# Side-chain requirements of a minibinder against a mycobacterial carrier domain

A binder for this site on a carrier domain-containing protein from Mycobacterium must reconcile different kinds of chemistry within a small area. Leucine, alanine and tryptophan side chains offer nonpolar surface, while the neighbouring aspartates, serines and threonine need either water or polar partners.

Target sequence: MVASATMIGAGLSNIDSGELDERQLADWLIGKVGLYLNMSPGSVDVDLPLPECGIDSAMSLSLCADLQREHGIEADATIVWDYPTIRAMAAHLISGEF

Starting minibinder, 71 residues: SARERRRERKTALVMDVLKDAPELARRARAAIDGEEPFDEAALEAYVKQLPEQRQEVVRQALPIAKEVVAS

This is the structural model for those sequences.
């Protein structure tokens, strides 16, 4: 009840506090960044700033659209610059401070 | 200031997305600079002239431009 009350995406049968945790979200972000950049997920560095990885403005907007479509997460369009690593972004999005 | 930097970042994001759509870029810049109103219907007409794949991301940039104009 405590910290879990801040999670997004009310769970179905498999999780009561939400459908997504920080590790799952980070893994999802790794996959998306790999897809946008045509890289294997194992090559994606979760601590390297995404603009330095090659994420551009269009990819950033695509990421926001995918967050909304696949997880119901409404992220600010500048998220790639405000939380520029996968680790920071996942932590921010899970906190519920959109 | 942090607010000015955020506005500049959103402006840069919009202009970068629109860089290959010159009339949309011109109109968005003019609206952001206060030289023209933000005319959504006119902008959408130009969006429809783009390849379908481009239309999705450009339509995401327009609300951001509107936010910048209003700020």
């Amino acid at each position: 009840m405590v910290a879990s009350a801040t999670m997004i995406g009310a769970g179905l049968s498999n999780i009561d506090s939400g459908e997504l945790d920080e590790r799952q979200l980070a893994d999802w972000l790794i996959g998306k960044v790999g897809l946008y950049l045509n890289m294997s997920p194992g090559s994606v560095d979760v601590d390297l700033p995404l603009p330095e990885c090659g994420i551009d403005s269009a990819m950033s907007l695509s990421l926001c659209a995918d967050l909304q479509r696949e997880h119901g997460i409404e992220a600010d369009a500048t998220i790639v610059w405000d939380y520029p690593t996968i680790r920071a972004m996942a932590a921010h999005l899970i906190s519920g401070e959109f | 200031s942090a607010r000015e930097r955020r506005r500049e970042r959103k402006t840069a994001l919009v202009m970068d997305v629109l860089k290959d759509a010159p009339e949309l870029a011109r109109r968005a810049r003019a609206a952001i600079d206060g030289e023209e109103p933000f005319d959504e219907a006119a902008l959408e007409a130009y969006v429809k002239q783009l390849p379908e794949q481009r239309q999705e991301v450009v339509r995401q940039a327009l609300p951001i431009a509107k936010e910048v104009v209003a700020s």

All structures and effects on binding described here come from computed models of the complex, not from measurement. Each mutant is made from, and compared with, the incumbent, meaning the best design so far.

## The surface around target Leu61

The first mutant carries phenylalanine in place of Leu13, a residue of binder helix 1 that rests against target Leu61, Ala77 and Trp81. The prediction flags it as probably far looser than the incumbent, here the starting design. No reliable binding arrangement emerges, so new contacts cannot be assigned. The rigid ring may be too large for the space that leucine occupies.

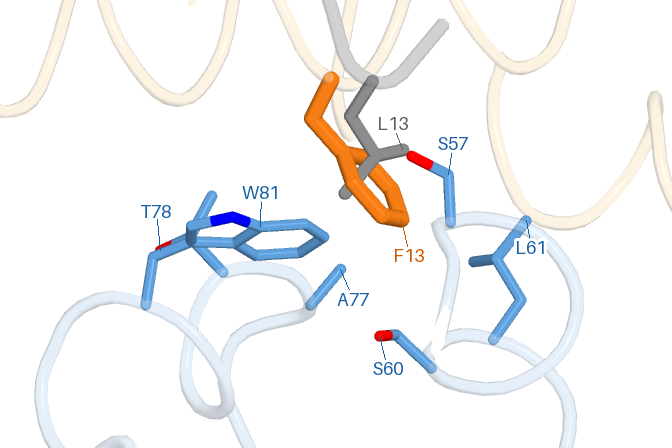
Phenylalanine (orange) in place of binder Leu13 (gray), with target Ser57, Ser60, Leu61, Ala77, Thr78 and Trp81 in blue. The close-ups each come from a single predicted structure, whose polar contacts are dashed; some don't hold up in repeat predictions, and the text doesn't count them.

On binder helix 4, the next mutant has leucine in place of Gln60, which lies against target Leu61. In the model, it looks like a better binder than the incumbent. Leucine keeps that contact and also reaches target Ala65, and a hydrocarbon side chain plausibly suits this nonpolar patch better than an amide does. The substitution is carried forward.

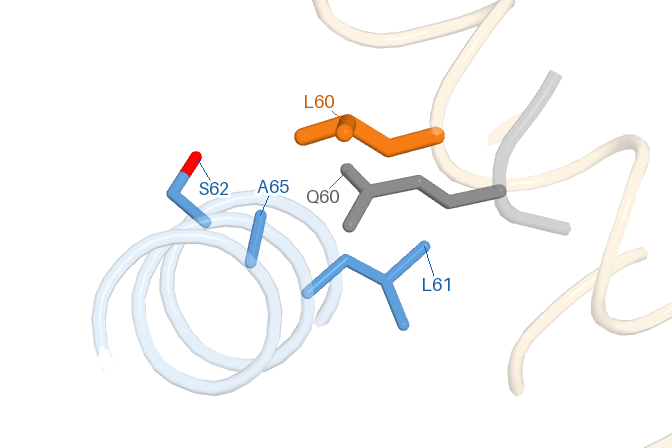
Leucine in place of binder Gln60, with target Leu61, Ser62 and Ala65.

One turn further along, phenylalanine stands in place of binder Ile64, which touches target Leu61 and Ala77. The computed comparison with the incumbent comes out far worse. The ring retains these partners and adds target Cys64, but binder Leu60 loses contact with target Leu61. The added bulk appears to disturb the packing of its neighbour.

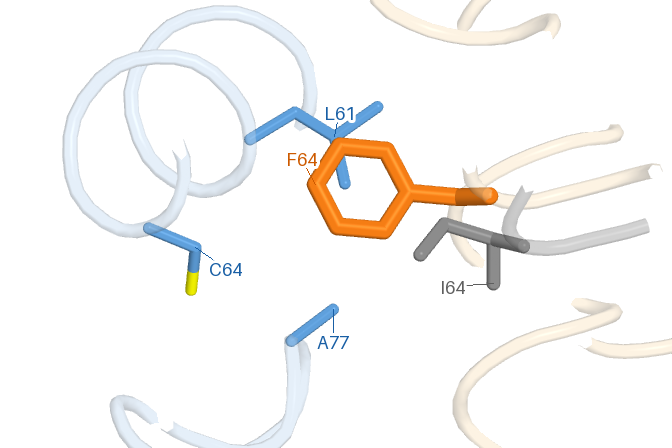
Phenylalanine in place of binder Ile64, with target Leu61, Cys64 and Ala77.

## The face of binder helix 1

Asparagine in place of binder Lys10 alters a residue that forms a salt bridge with target Asp76 and leans on target Thr78. Predicted affinity is seemingly lower than the incumbent's. Asparagine only grazes target Ala77 and Thr78. Being short and neutral, it probably supplies neither the reach nor the charge that lysine offers this acidic region.

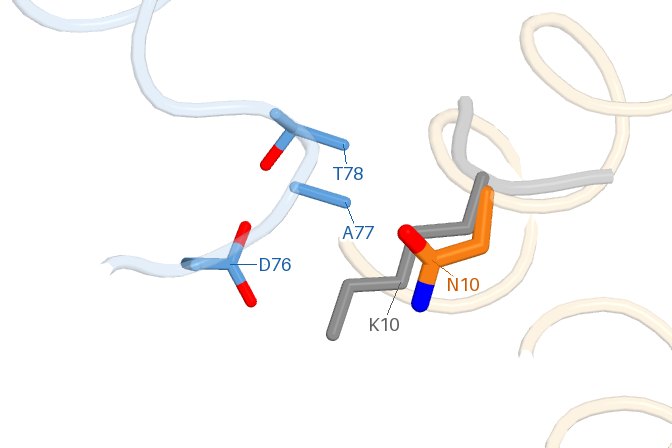
Asparagine in place of binder Lys10, with target Asp76, Ala77 and Thr78.

The next substitution is proline in place of binder Asp16, which sits against target Ser57 and hydrogen-bonds to it. Once proline is in the sequence, affinity is expected to be lower. Proline scarcely meets the serine, although the backbone of binder Leu13 gains a hydrogen bond to it. Loss of the aspartate's bond, together with proline's tendency to distort helices, may outweigh that gain.

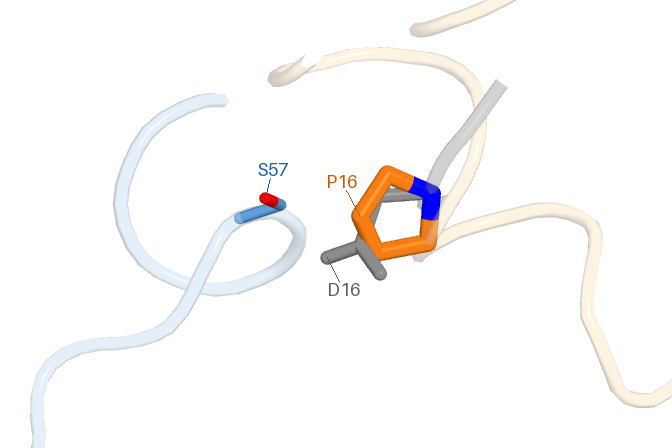
Proline in place of binder Asp16, with target Ser57.

Another mutant has alanine in place of binder Leu13, which in the incumbent contacts target Ser57, Leu61, Ala77 and Trp81. The model marks it as probably looser than the incumbent. Alanine retains only the contact with Trp81, suggesting that a methyl group leaves this space underfilled.

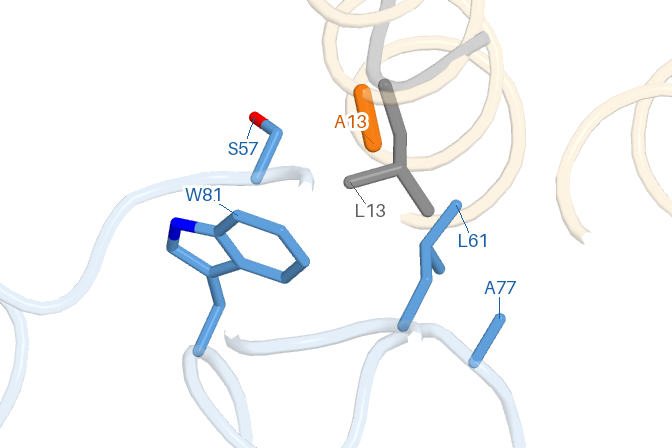
Alanine in place of binder Leu13, with target Ser57, Leu61, Ala77 and Trp81.

Tyrosine in place of binder Asp16 again changes the hydrogen-bonding partner of target Ser57. This mutant looks, in prediction, like a far worse binder than the incumbent. Its placement on the target is uncertain, so contacts cannot explain the result. A large aromatic group may fit poorly where a compact carboxylate meets the serine.

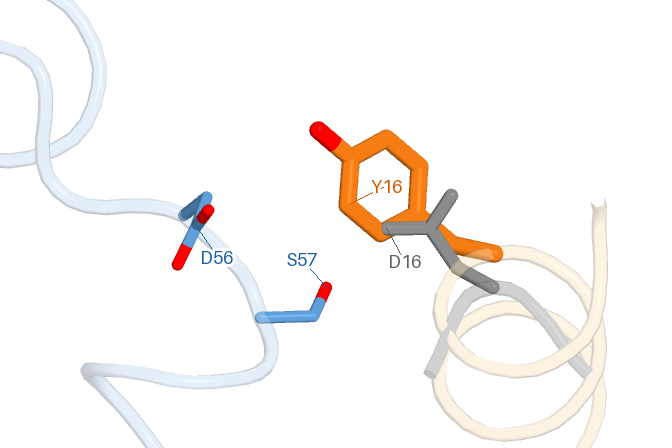
Tyrosine in place of binder Asp16, with target Asp56 and Ser57.

The adjacent position receives leucine in place of binder Val17, which in the incumbent touches target Ser57 and Leu61. Set against the incumbent, the mutant is computed to be far worse. Leucine keeps the same partners, but binder Leu13 separates from target Leu61, and binder Val57 from target Ala58. The longer side chain may prop the surfaces apart.

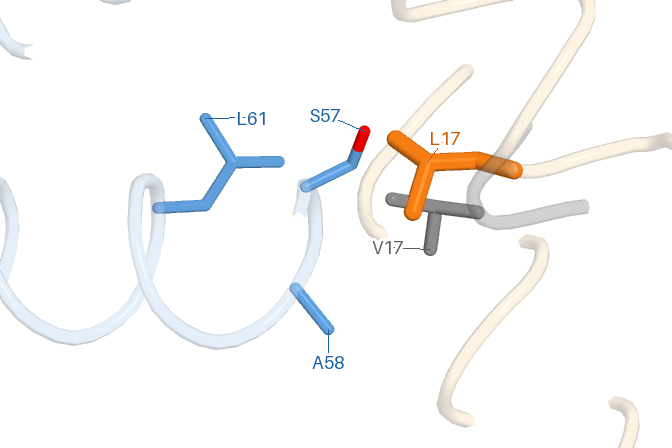
Leucine in place of binder Val17, with target Ser57, Ala58 and Leu61.

Leucine in place of binder Asp16 presents target Ser57, the aspartate's partner, with a nonpolar side chain of similar shape. Modelled affinity appears far lower than the incumbent's, and the prediction settles on no dependable complex. Proline, tyrosine and leucine all fall short here, which suggests that the position needs a short polar group able to accept a hydrogen bond.

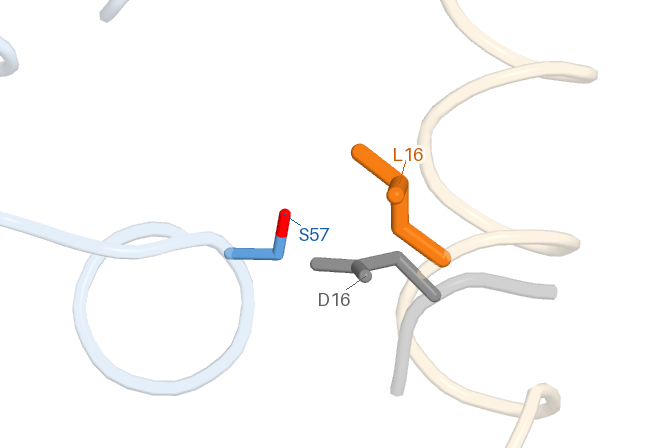
Leucine in place of binder Asp16, with target Ser57.

## The target's aspartates and the adjoining nonpolar surface

Near the start of helix 1, a mutant carries lysine in place of binder Arg6, which forms salt bridges with target Asp76 and Asp82. With lysine in the sequence, affinity is predicted to be higher. The salt bridges persist and a hydrogen bond to target Thr78 appears, although binder Leu13 no longer touches target Ala77. The compact ammonium group may fit among these polar residues more readily than a broad guanidinium. Lys6 joins Leu60 in the incumbent.

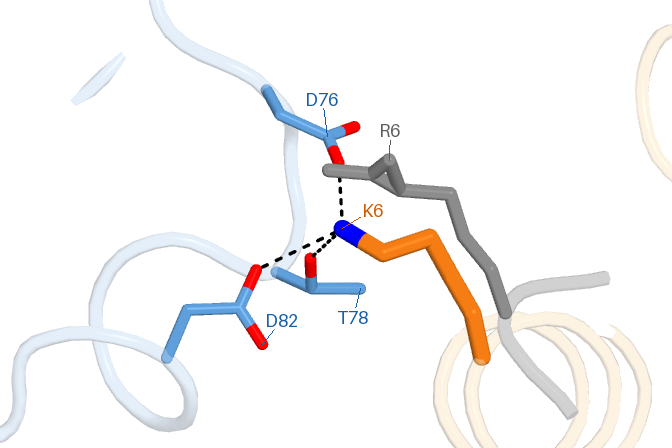
Lysine in place of binder Arg6, with target Asp76, Thr78 and Asp82.

Phenylalanine in place of binder Ile64 recurs in this background, where isoleucine still meets target Leu61 and Ala77. It is flagged in prediction as probably much looser than the incumbent. The ring again adds target Cys64, while binder Leu60 shifts from target Leu61 to Ser62. Target Ala58 exchanges binder Val57 for Val17, and binder Lys6 loses its hydrogen bond to target Thr78. The repeated disturbance of Leu60 supports crowding as the cause.

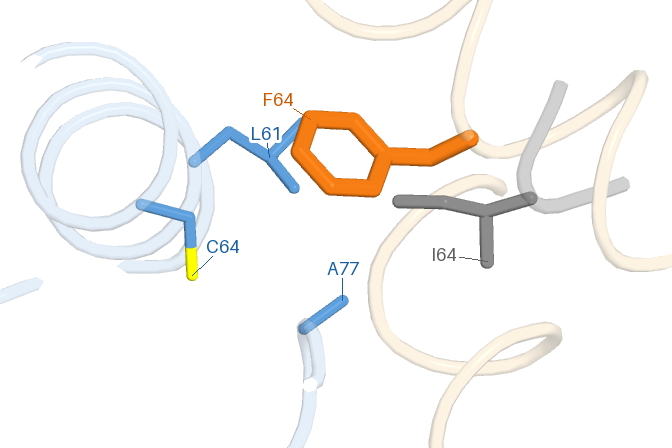
Phenylalanine in place of binder Ile64, beside target Leu61, Cys64 and Ala77.

The next mutant has tyrosine in place of binder Leu13, now in contact with target Leu61 and Trp81. As modelled, it looks like a much worse binder than the incumbent. No trustworthy arrangement is available to inspect, but the parallel with phenylalanine suggests that this space does not accommodate an aromatic ring.

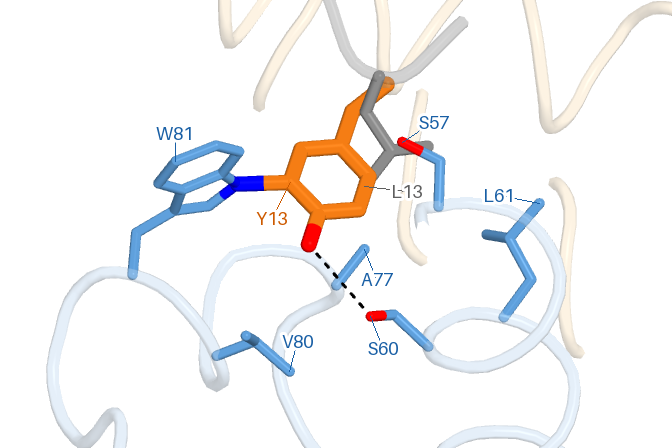
Tyrosine in place of binder Leu13, with target Ser57, Ser60, Leu61, Ala77, Val80 and Trp81.

Tyrosine in place of binder Arg9 alters a residue that lies along target Trp81 and pairs with the charge of target Asp82. The computed result is about equivalent to the incumbent's. Tyrosine gives up that salt bridge and contacts target Thr78 and Trp81. The tryptophan gains binder Arg5 as a neighbour but loses Leu13. Binder Lys6 settles against target Thr78 while losing its hydrogen bond there and its salt bridge to target Asp76, which binder Glu67 now approaches with a like charge. New packing may roughly offset poorer electrostatics, and Arg9 is retained.

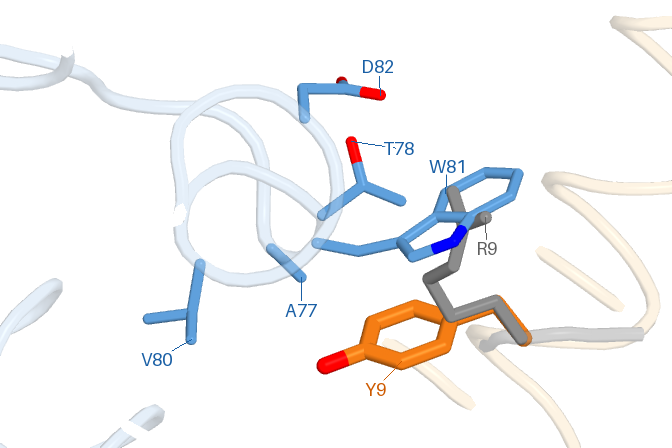
Tyrosine in place of binder Arg9, with target Ala77, Thr78, Val80, Trp81 and Asp82.

Isoleucine in place of binder Leu13 changes the branching of the side chain that touches target Leu61 and Trp81. Predicted affinity is seemingly far higher than the incumbent's. Isoleucine keeps these contacts and adds target Ser57 and Thr78, while binder Val17 gains target Ala58. Because leucine and isoleucine are isomers, shape is the likely explanation, at a position where alanine seems too small and aromatic rings too large. Ile13 is carried forward.

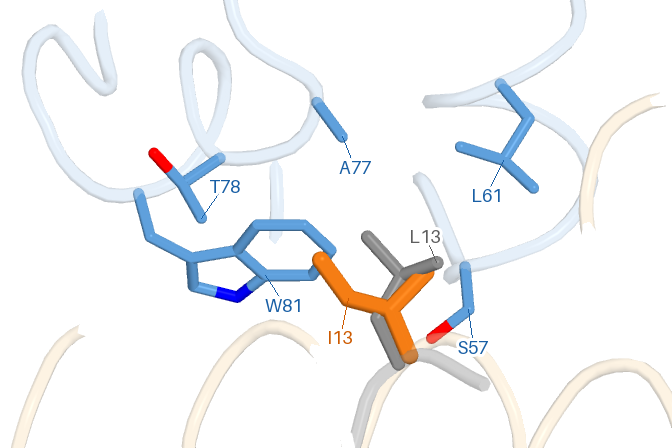
Isoleucine in place of binder Leu13, with target Ser57, Leu61, Ala77, Thr78 and Trp81.

## Binder helix 3 and the flanks of helix 1

On helix 3, a mutant has leucine in place of binder Tyr46, which has no persistent contact with the target. Once leucine is present, affinity is expected to be essentially unchanged. Leucine likewise finds no steady partner on the target, which probably explains the result. The incumbent keeps Tyr46.

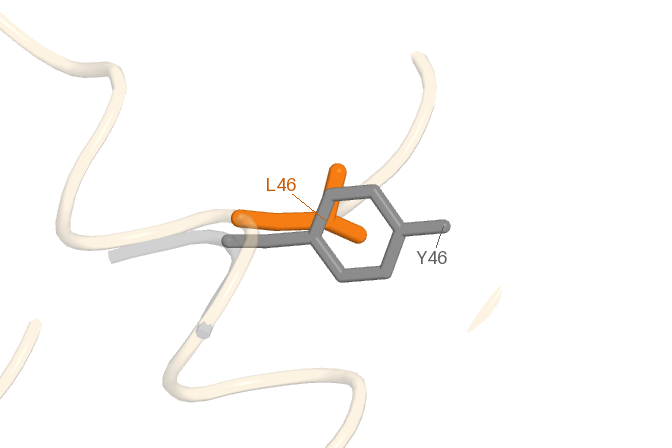
Leucine in place of binder Tyr46, with no target residue near enough to be drawn.

Glutamine in place of binder Ala12 lengthens a helix 1 side chain that only brushes target Ser57. The prediction marks the mutant as probably indistinguishable from the incumbent. Glutamine makes the same marginal contact, so its extra atoms presumably face solvent. The substitution is not adopted.

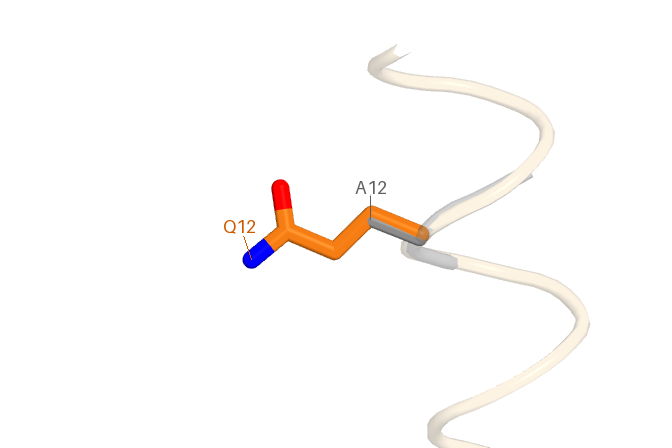
Glutamine in place of binder Ala12, with no target residue close enough to appear.

Alanine in place of binder Glu8 removes a charge from a helix 1 position that does not consistently meet the target. In the model, the mutant looks like neither a better nor a worse binder than the incumbent. Alanine makes no lasting contact either, implying that this charge matters little to the interface. Glu8 stays.

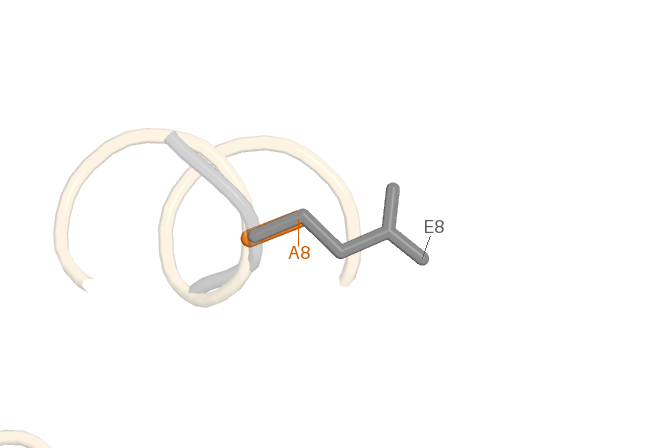
Alanine in place of binder Glu8, with no target residue within drawing range.

Near the amino terminus, proline stands in place of binder Ala2, which has no regular partner on the target. Mutant and incumbent are computed to be roughly equivalent. Proline also forms no stable contact, and it is probably tolerated because the first turn of a helix does not need the backbone amide hydrogen that proline lacks. The incumbent is unchanged.

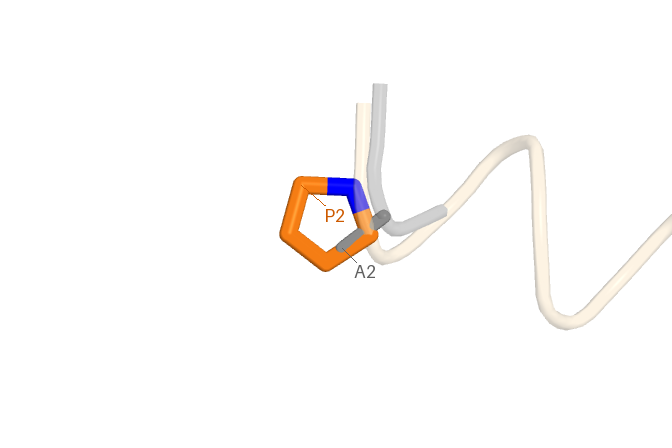
Proline in place of binder Ala2, with no target residue near enough to be shown.

## The interface as a whole

The best design overall carries lysine in place of Arg6, isoleucine in place of Leu13 and leucine in place of Gln60. It is predicted to bind far better than the starting design, and its interface is modelled with confidence.

Final sequence: SARERKRERKTAIVMDVLKDAPELARRARAAIDGEEPFDEAALEAYVKQLPEQRQEVVRLALPIAKEVVAS

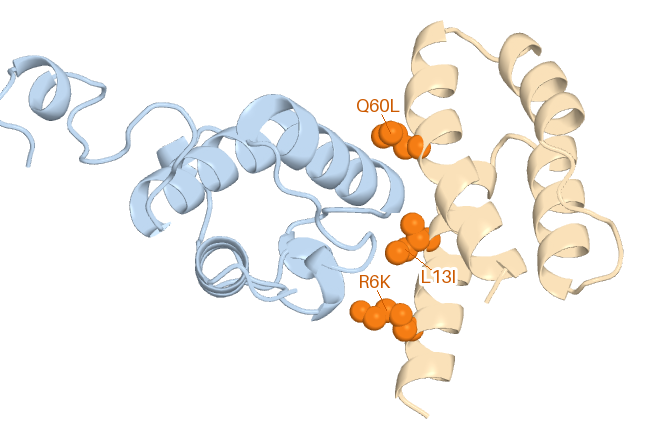
The final complex, with the target in pale blue, the binder in pale orange and the side chains that differ from the start as orange spheres.

The predictions favor closely fitted aliphatic side chains from binder helices 1 and 4 over the target's nonpolar surface. Isoleucine is the best residue tried at binder position 13, where it meets target Ser57, Leu61, Thr78 and Trp81. Binder Leu60 covers target Leu61 and Ala65, and binder Ile64 covers target Leu61 and Ala77. Binder Val17 and Val57, the latter never varied, complete the packing at target Ala58.

Around this centre, the predictions favor long, positively charged side chains facing the aspartates. Binder Lys6 bridges target Asp76 and Asp82 and hydrogen-bonds to target Thr78, while binder Lys10 pairs with target Asp76. Binder position 16 is best served by aspartate, a short hydrogen-bond acceptor for target Ser57. Binder Arg9 rests on target Thr78 and Trp81 without a salt bridge in the final model, and tyrosine serves about as well there in an earlier incumbent. The substitutions tried at binder positions 2, 8, 12 and 46 make little predicted difference.

The models argue against aromatic rings at binder positions 13 and 64, alanine at 13, a longer side chain at 17, and loss of the lysine at 10 or the aspartate at 16. They favor side chains that fill the available space while leaving the surrounding packing and polar pairings largely intact.